# Fitting a minibinder to a 2Fe-2S ferredoxin domain

The starting design is a 71-residue helical minibinder that rests mainly on its first, second and fourth helices. Its target is a 2Fe-2S ferredoxin-type domain-containing protein from an unclassified Micavibrio.

Target sequence: MPKKTPKPTLSITFIHNDQREETIEALEEMSIMQAAKYAKITEIDGTCGGCMACATCHIYIPEEWKNRVENEDNEKTPEECDILETAPNANKNSRLGCQIRLTQALDGLRVIIPPNDI

Starting binder: SSRKRRIARLFYHVDRRFVRETGIFERLKSGEVSPEEAIREFERYLEKNVPPEDRKDVLRIFERNVKRAMA

Computed backbone of the complex, before any changes:
Amino acid sequence: MPKKTPKPTLSITFIHNDQREETIEALEEMSIMQAAKYAKITEIDGTCGGCMACATCHIYIPEEWKNRVENEDNEKTPEECDILETAPNANKNSRLGCQIRLTQALDGLRVIIPPNDI
Amino acid sequence: SSRKRRIARLFYHVDRRFVRETGIFERLKSGEVSPEEAIREFERYLEKNVPPEDRKDVLRIFERNVKRAMA
């Protein structure tokens, strides 16, 4: 059945530093960064516009979601790894939110907002 | 090392402010500025905003990122 609705096609939950969970609806083909900006989640930025020149869209992908994300043509590249070296509190679950495109297979995705770097 | 982590943290915050204040990536994408011009603008920004001993290391990160992004 062709998709005809203007509504978002999947749900994403952002987990804030204070453990507050914020579930939003997003459209397929948005990046996580775009979905966060659409929902006005100010902790996720993207000051370079997604050109991989900054780490301000840094997020964590929970371990149980990593393979599902990568199976949707979202593999982390060496270039992304280099940028992530400058991200505060980067770890093995770190990704740039601009590099992950949302698909139906990712419905229910949970995204963790990294801690503030004071 | 702790210095490397400190430099990365410094770069993150200074770069974010610089980009927000100047719109440098929009200007790079439009062709208004070249990568070399953007790097010089950032260098001048560091002179006013970053201790001298840290400027070179912070500048190198910006230079790498801009050249890669605009290649």
């Amino acid at each position: 059945m062709p998709k005809k609705t203007p509504k978002p096609t999947l749900s994403i939950t952002f987990i804030h530093n204070d453990q507050r969970e914020e579930t939003i609806e997003a459209l397929e083909e948005m990046s996580i960064m775009q979905a966060a900006k659409y929902a006005k989640i100010t902790e996720i930025d993207g000051t370079c516009g997604g050109c991989m020149a900054c780490a301000t869209c840094h997020i964590y992908i929970p371990e149980e979601w990593k393979n599902r994300v990568e199976n949707e043509d979202n593999e982390k590249t060496p270039e992304e790894c280099d940028i992530l070296e400058t991200a505060p509190n980067a770890n093995k679950n770190s990704r740039l939110g601009c590099q992950i495109r949302l698909t139906q297979a990712l419905d229910g995705l949970r995204v963790i907002i990294p801690p503030n770097d004071i | 090392s702790s210095r490397k982590r400190r430099i990365a943290r410094l770069f993150y915050h200074v770069d974010r402010r610089f980009v927000r204040e100047t719109g440098i990536f929009e200007r790079l994408k439009s062709g208004e500025v070249s990568p070399e011009e953007a790097i010089r603008e950032f260098e001048r920004y560091l002179e006013k905003n970053v201790p001298p001993e840290d400027r070179k290391d912070v500048l190198r990160i910006f230079e790498r990122n801009v050249k890669r992004a605009m290649a």

Along binder helix 1, A8 and F11 lie against target T86, and Y12 covers target A55, T56 and P88. Binder R16 meets target T56, V19 and R20 meet target T47, and R20 also forms a salt bridge with target D45. From helix 2, F25 and K29 reach the target's cysteine-rich loop around C48 and C51. On helix 4, I61 touches target T86, N65 sits against target A53 and I83, and R68 lies along target E79 and pairs with target D82.

Structures and outcomes alike are computed, not measured, with each effect found by comparing predicted interfaces. Every mutant is made from the best design so far, the incumbent, and judged against it.

## 1. What does D15E do on helix 1?

The mutant ranks better and becomes the incumbent. Binder D15 only grazes target A53 and C54, whereas E15 packs against C54. Glutamate keeps the charge and adds one methylene, which probably supplies the reach. Binder R64 also gains a contact with target D82.

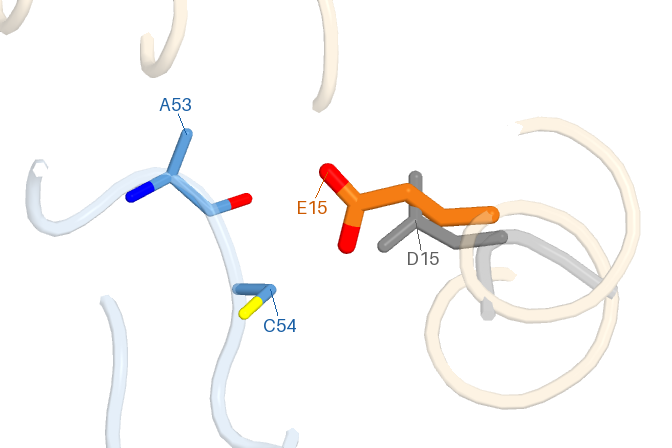
D15E near target A53 and C54, with the old side chain gray, the new one orange and target residues blue. Each close-up shows one of several predicted models, with close polar atoms joined by dashes; the description keeps to bonds found in a majority of the models.

## 2. How does F11L fare on the same helix?

The predicted effect is strongly negative, and the swap is dropped. Binder F11 rests on target T86, but with leucine there the complex has no reliable placement. Leucine is hydrophobic too, so the broad, flat shape of the ring seems to matter.

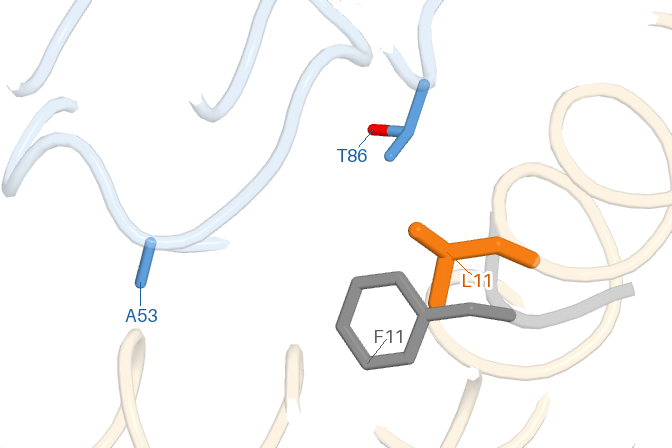
F11L beside target A53 and T86.

## 3. What comes of Y12I + H13Y + E15M + R64E?

This mutant ranks far worse and is set aside. In the incumbent, Y12 covers target A55, T56 and P88, H13 brushes target D117, E15 meets target C54, and R64 on helix 4 touches target D82. The mutant cannot be docked with confidence. Losing the tyrosine ring and putting an acid beside D82 are both plausible causes, but the four swaps cannot be separated.

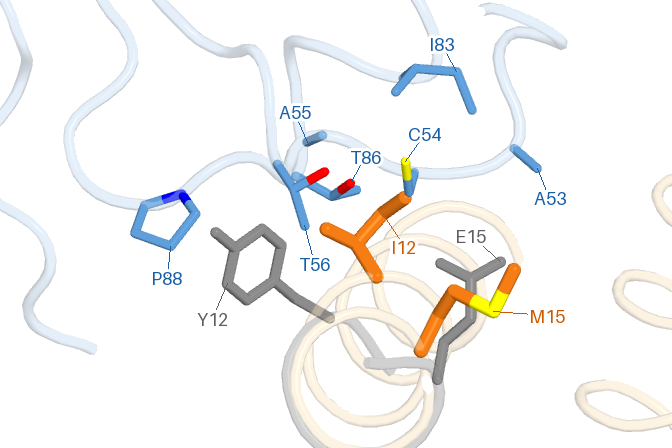
Y12I and E15M among target A53, C54, A55, T56, I83, T86 and P88.

## 4. How does A8N + N65H compare?

The calculation favors the pair, and both swaps carry forward. On helix 1, A8 touches only target T86. N8 keeps that contact, packs against target E85 and hydrogen-bonds to its backbone, something a methyl side chain cannot do. On helix 4, H65 meets target A53 and I83 just as asparagine does, while binder R64 now forms a salt bridge with target D82. The new polar bonds may explain the gain, though neither swap is tested alone.

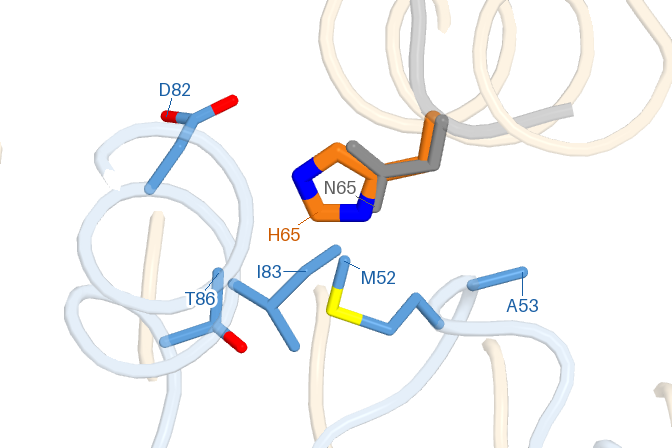
N65H near target M52, A53, D82, I83 and T86.

## 5. What happens with R16K + V19H?

These helix 1 swaps are predicted to boost binding, and the mutant takes over as incumbent. Like the incumbent's R16, K16 pairs with target D45 and packs against target T56. H19 inherits valine's contact with target T47. Elsewhere, binder F25 gains a contact with T47 and binder R20 loses its bridge to D45. The swapped residues keep their partners, so any benefit may lie in a subtler fit along this loop.

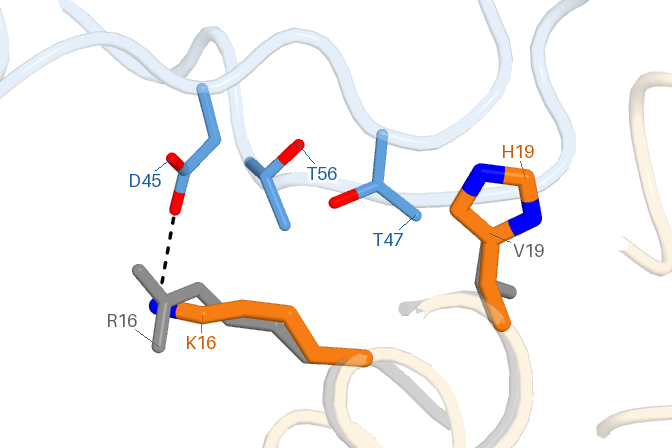
R16K and V19H facing target D45, T47 and T56.

## 6. Where does K4V + R9Q + E15Y + K29M land?

It lands far below the incumbent and is discarded. Before the swaps, helix 1 residues K4 and R9 form salt bridges with target E85 and D117, respectively, and E15 packs against target C54. K29, on helix 2, only skims target C48 and G49. Afterward no dependable arrangement emerges. Removing three positive charges, two of them paired with target acids, may be costly, as may the bulky tyrosine.

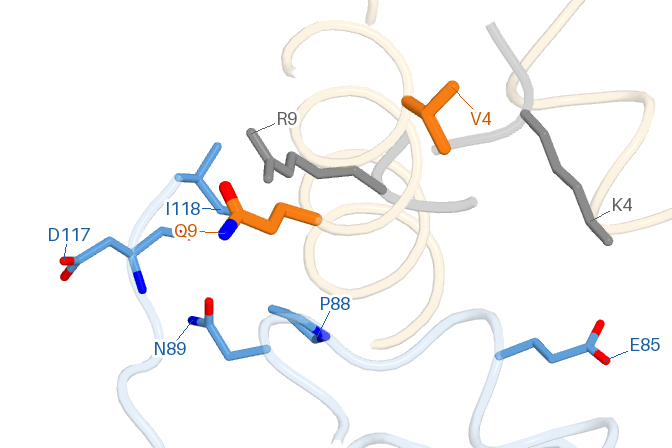
R9Q and K4V with target E85, P88, N89, D117 and I118.

## 7. What does F11Y do?

The swap is predicted to be highly deleterious and is not kept. The ring still rests on target T86, but binder E15 loses target C54, K16 loses its bridge to target D45, and F25 loses target T47. Binder R20 regains its bridge to D45. The added hydroxyl may shift how the binder sits. Together with F11L, this suggests a site that wants an aromatic ring without a polar tip.

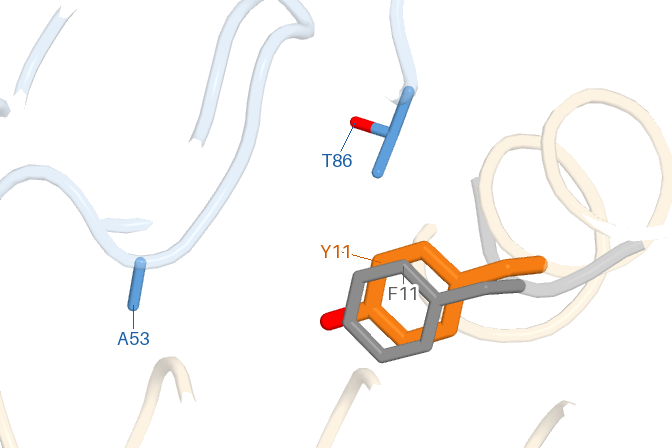
F11Y beside target A53 and T86.

## 8. How does M70F fare at the end of helix 4?

The swap is predicted to be neutral, so the incumbent stays. Methionine and phenylalanine both pack against target C51, while binder A69 loses its contact with that cysteine in the mutant. A larger hydrophobic group appears to offer no net advantage at this edge.

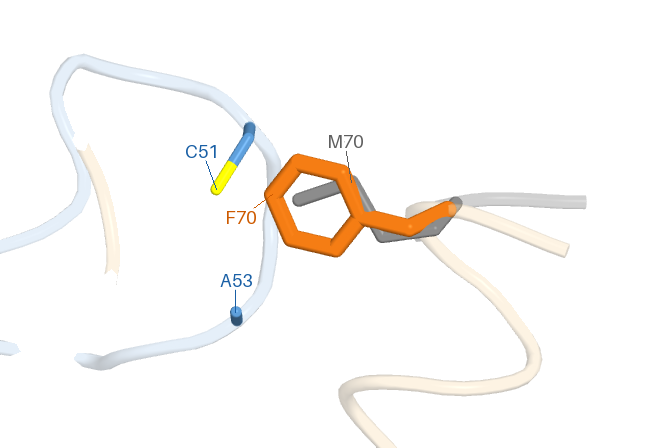
M70F near target C51 and A53.

## 9. What comes of N8F + Y12F + H65L + A69F?

The calculation strongly disfavors this set, and none of it is retained. In the incumbent, N8 bonds to the backbone of target E85, Y12 covers target A55, T56 and P88, H65 touches target I83, and A69 touches target C51. The mutant has no trustworthy binding mode. It gives up polar groups and puts large rings in place of two small side chains, so lost hydrogen bonding or crowding could be responsible.

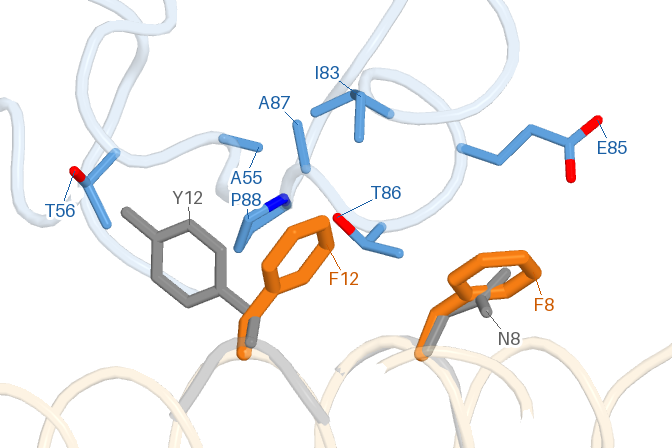
Y12F and N8F, laid onto the earlier design's pose, with target A55, T56, I83, E85, T86, A87 and P88.

## 10. What does R20N do on helix 1?

The mutant ranks about level with the incumbent, which remains in place. Binder R20 no longer has a steady target partner, and asparagine finds none either, which fits the lack of effect. Binder R9 loses its salt bridge to target D117 without an evident penalty.

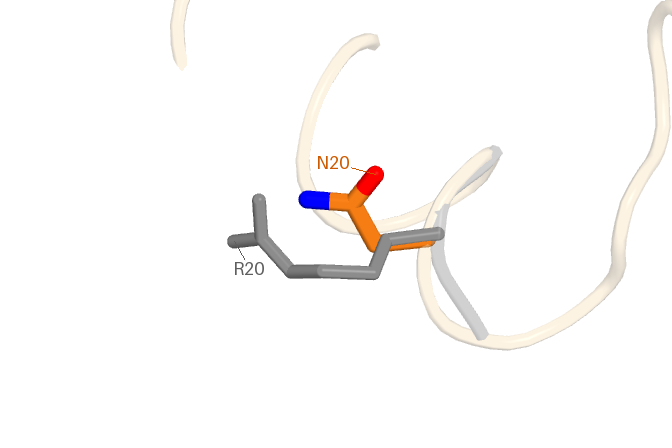
R20N, with no target residue close enough to be drawn.

## 11. How does K4S + K16H + R64N + H65F compare?

It is predicted to diminish binding sharply and is rejected. Binder K4, K16 and R64 form salt bridges with target E85, D45 and D82, respectively, while H65 packs against target I83. The mutant finds no convincing position on the target. Losing three charge pairs at once is a likely reason, and the result says little about F65 by itself.

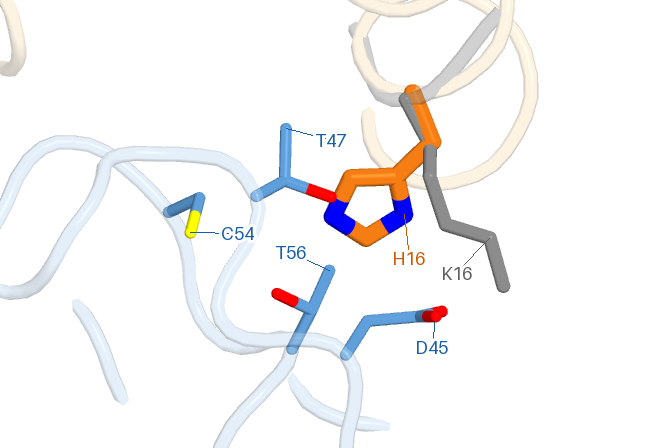
K16H, laid onto the earlier design's pose, with target D45, T47, C54 and T56.

## 12. What happens with K16R?

Restoring arginine ranks worse, so lysine stays. Both side chains pair with target D45 and pack against target T56, so the contacts do not explain the difference. Lysine's smaller charged tip may fit more easily. The result suggests that R16K contributed to the gain in mutant 5, leaving the role of H19 open.

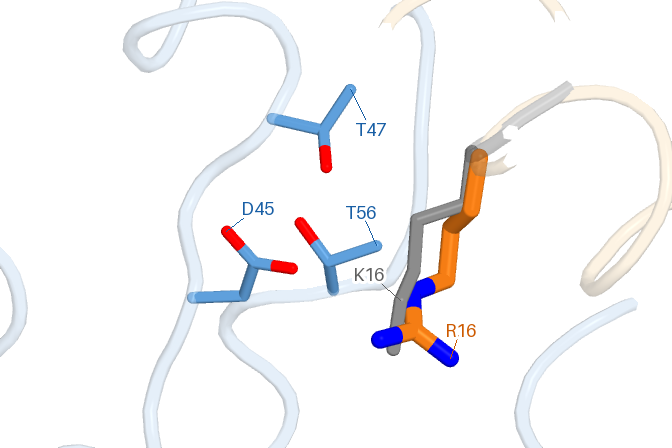
K16R facing target D45, T47 and T56.

## 13. How does Y12G fare?

The predicted effect is large and negative, and the incumbent keeps its tyrosine. Binder Y12 spans target A55, T56 and P88, and with glycine there the docking becomes uncertain. Glycine leaves that patch uncovered and also tends to destabilize helices. This single swap points to the importance of Y12, without separating the roles of ring and hydroxyl.

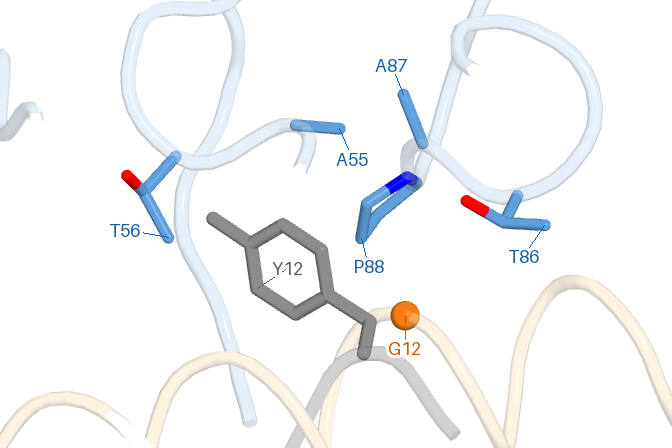
Y12G over target A55, T56, T86, A87 and P88.

## 14. What does P35V + K67R do?

The pair is predicted to be beneficial and joins the incumbent. Neither position 35, on helix 3, nor position 67, on helix 4, holds a steady contact with the target before or after. The contacts therefore offer no explanation, although an indirect effect on the binder's own fold is possible.

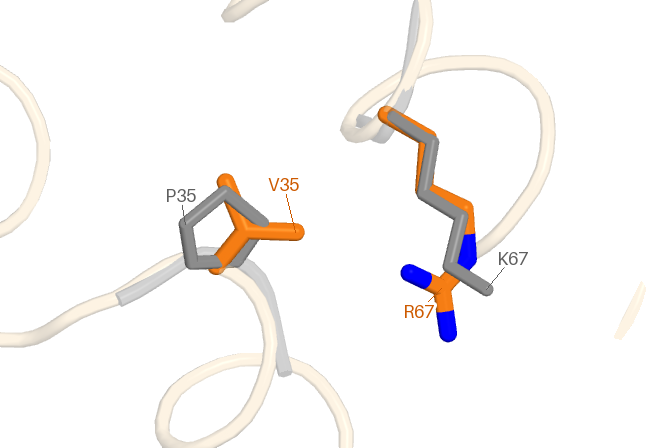
P35V and K67R, with no target residue close enough to be drawn.

## 15. Where does H13I + R68Q land?

The mutant ranks much worse and goes no further. On helix 1, H13 hydrogen-bonds to target D117, whereas isoleucine cannot and loses touch with the target. On helix 4, Q68 still lies against target E79 but loses arginine's packing and salt bridge with target D82. Binder A69 gains a contact with target A53. Each swap takes a partner from a target acid, so either could account for the drop.

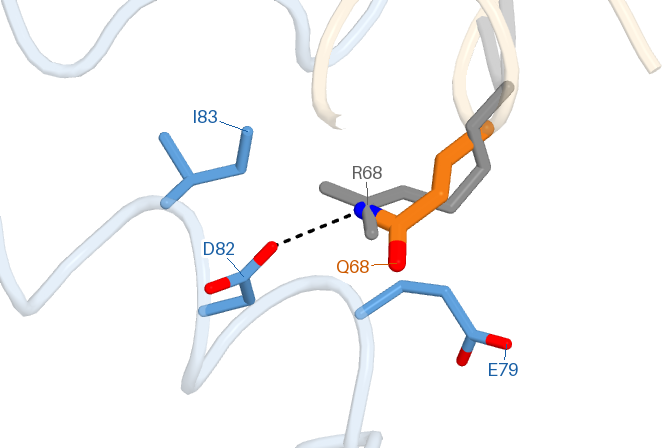
R68Q near target E79, D82 and I83.

## 16. What comes of R9E + K16N?

These helix 1 swaps are heavily disfavored by the calculation, and both are dropped. Binder R9 packs against target D117, but E9 has no steady partner, perhaps because like charges repel. N16 keeps target T56 and hydrogen-bonds to target T47, yet loses lysine's salt bridge with target D45. Binder H13 picks up target I118. The new contacts apparently cannot offset the loss of positive charge beside two acids.

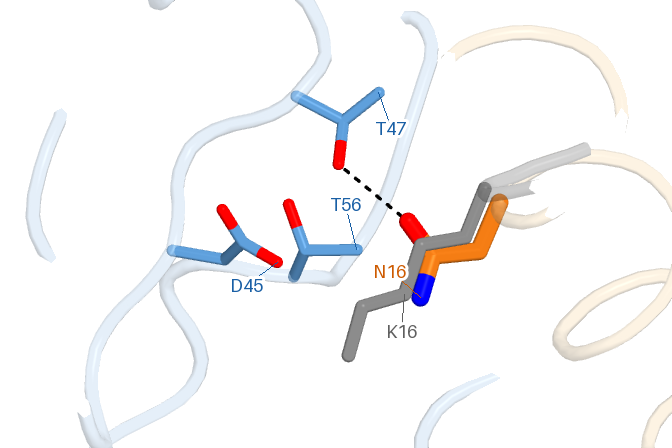
K16N facing target D45, T47 and T56.

## 17. How does R20N + E26D + E63D + H65F fare?

The mutant ranks better and becomes the incumbent. Positions 20, 26 and 63, on helices 1, 2 and 4, make no steady target contact in either form. Binder H65 packs against target A53 and I83, and F65 extends that footprint to target D82 and T86. The larger, nonpolar ring may fill this space more fully, though no mutant isolates it. Its presence here also suggests that the other swaps were the trouble in mutant 11.

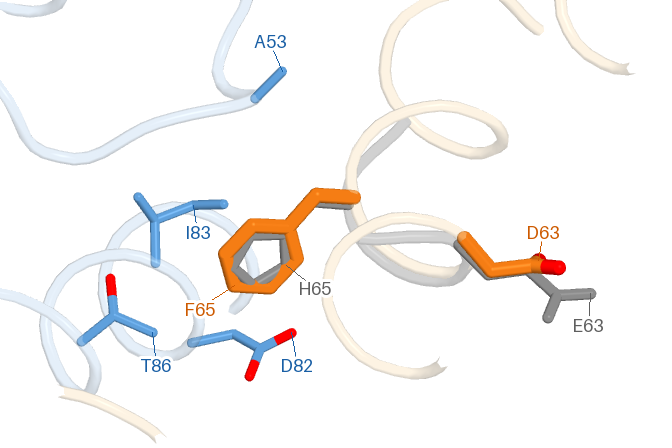
H65F and E63D with target A53, D82, I83 and T86.

## The resulting design

Mutant 17 is the best overall. It ranks far better than the start and has a confidently predicted interface. Relative to the starting binder, it carries A8N + D15E + R16K + V19H + R20N + E26D + P35V + E63D + N65F + K67R.

Final binder: SSRKRRINRLFYHVEKRFHNETGIFDRLKSGEVSVEEAIREFERYLEKNVPPEDRKDVLRIFDRFVRRAMA

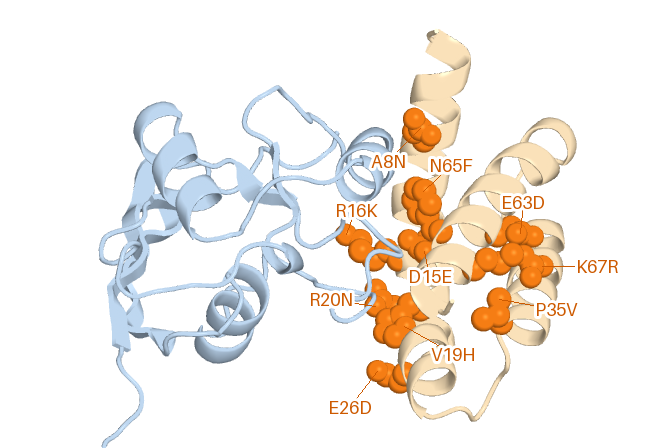
The final complex, with the target pale blue, the binder pale orange and side chains that differ from the start as orange spheres.

## What this target wants from a binder

The predictions favor an aromatic center. Binder F11 rests on target T86, Y12 spans target A55, T56, T86 and P88, and F65 covers target A53, D82, I83 and T86. Single swaps support keeping F11 and Y12, while the case for F65 rests on a combined mutant. Binder H19, F25 and A69 add packing along the target loop from T47 to A53.

Around that center, the predictions favor positive side chains facing the target's acids: binder K4 with target E85, R9 with target D117, K16 with target D45, and R64 and R68 with target D82. Position 16 prefers lysine to arginine. Binder N8 and H13 supply hydrogen bonds to the target's E85 backbone and D117, and glutamate at position 15 reaches target C54 better than aspartate does.

The calculation disfavors leucine or tyrosine at binder position 11, glycine at position 12, and the combinations that strip several partners from the target's acids. The swaps tried alone at positions 20 and 70 make little predicted difference.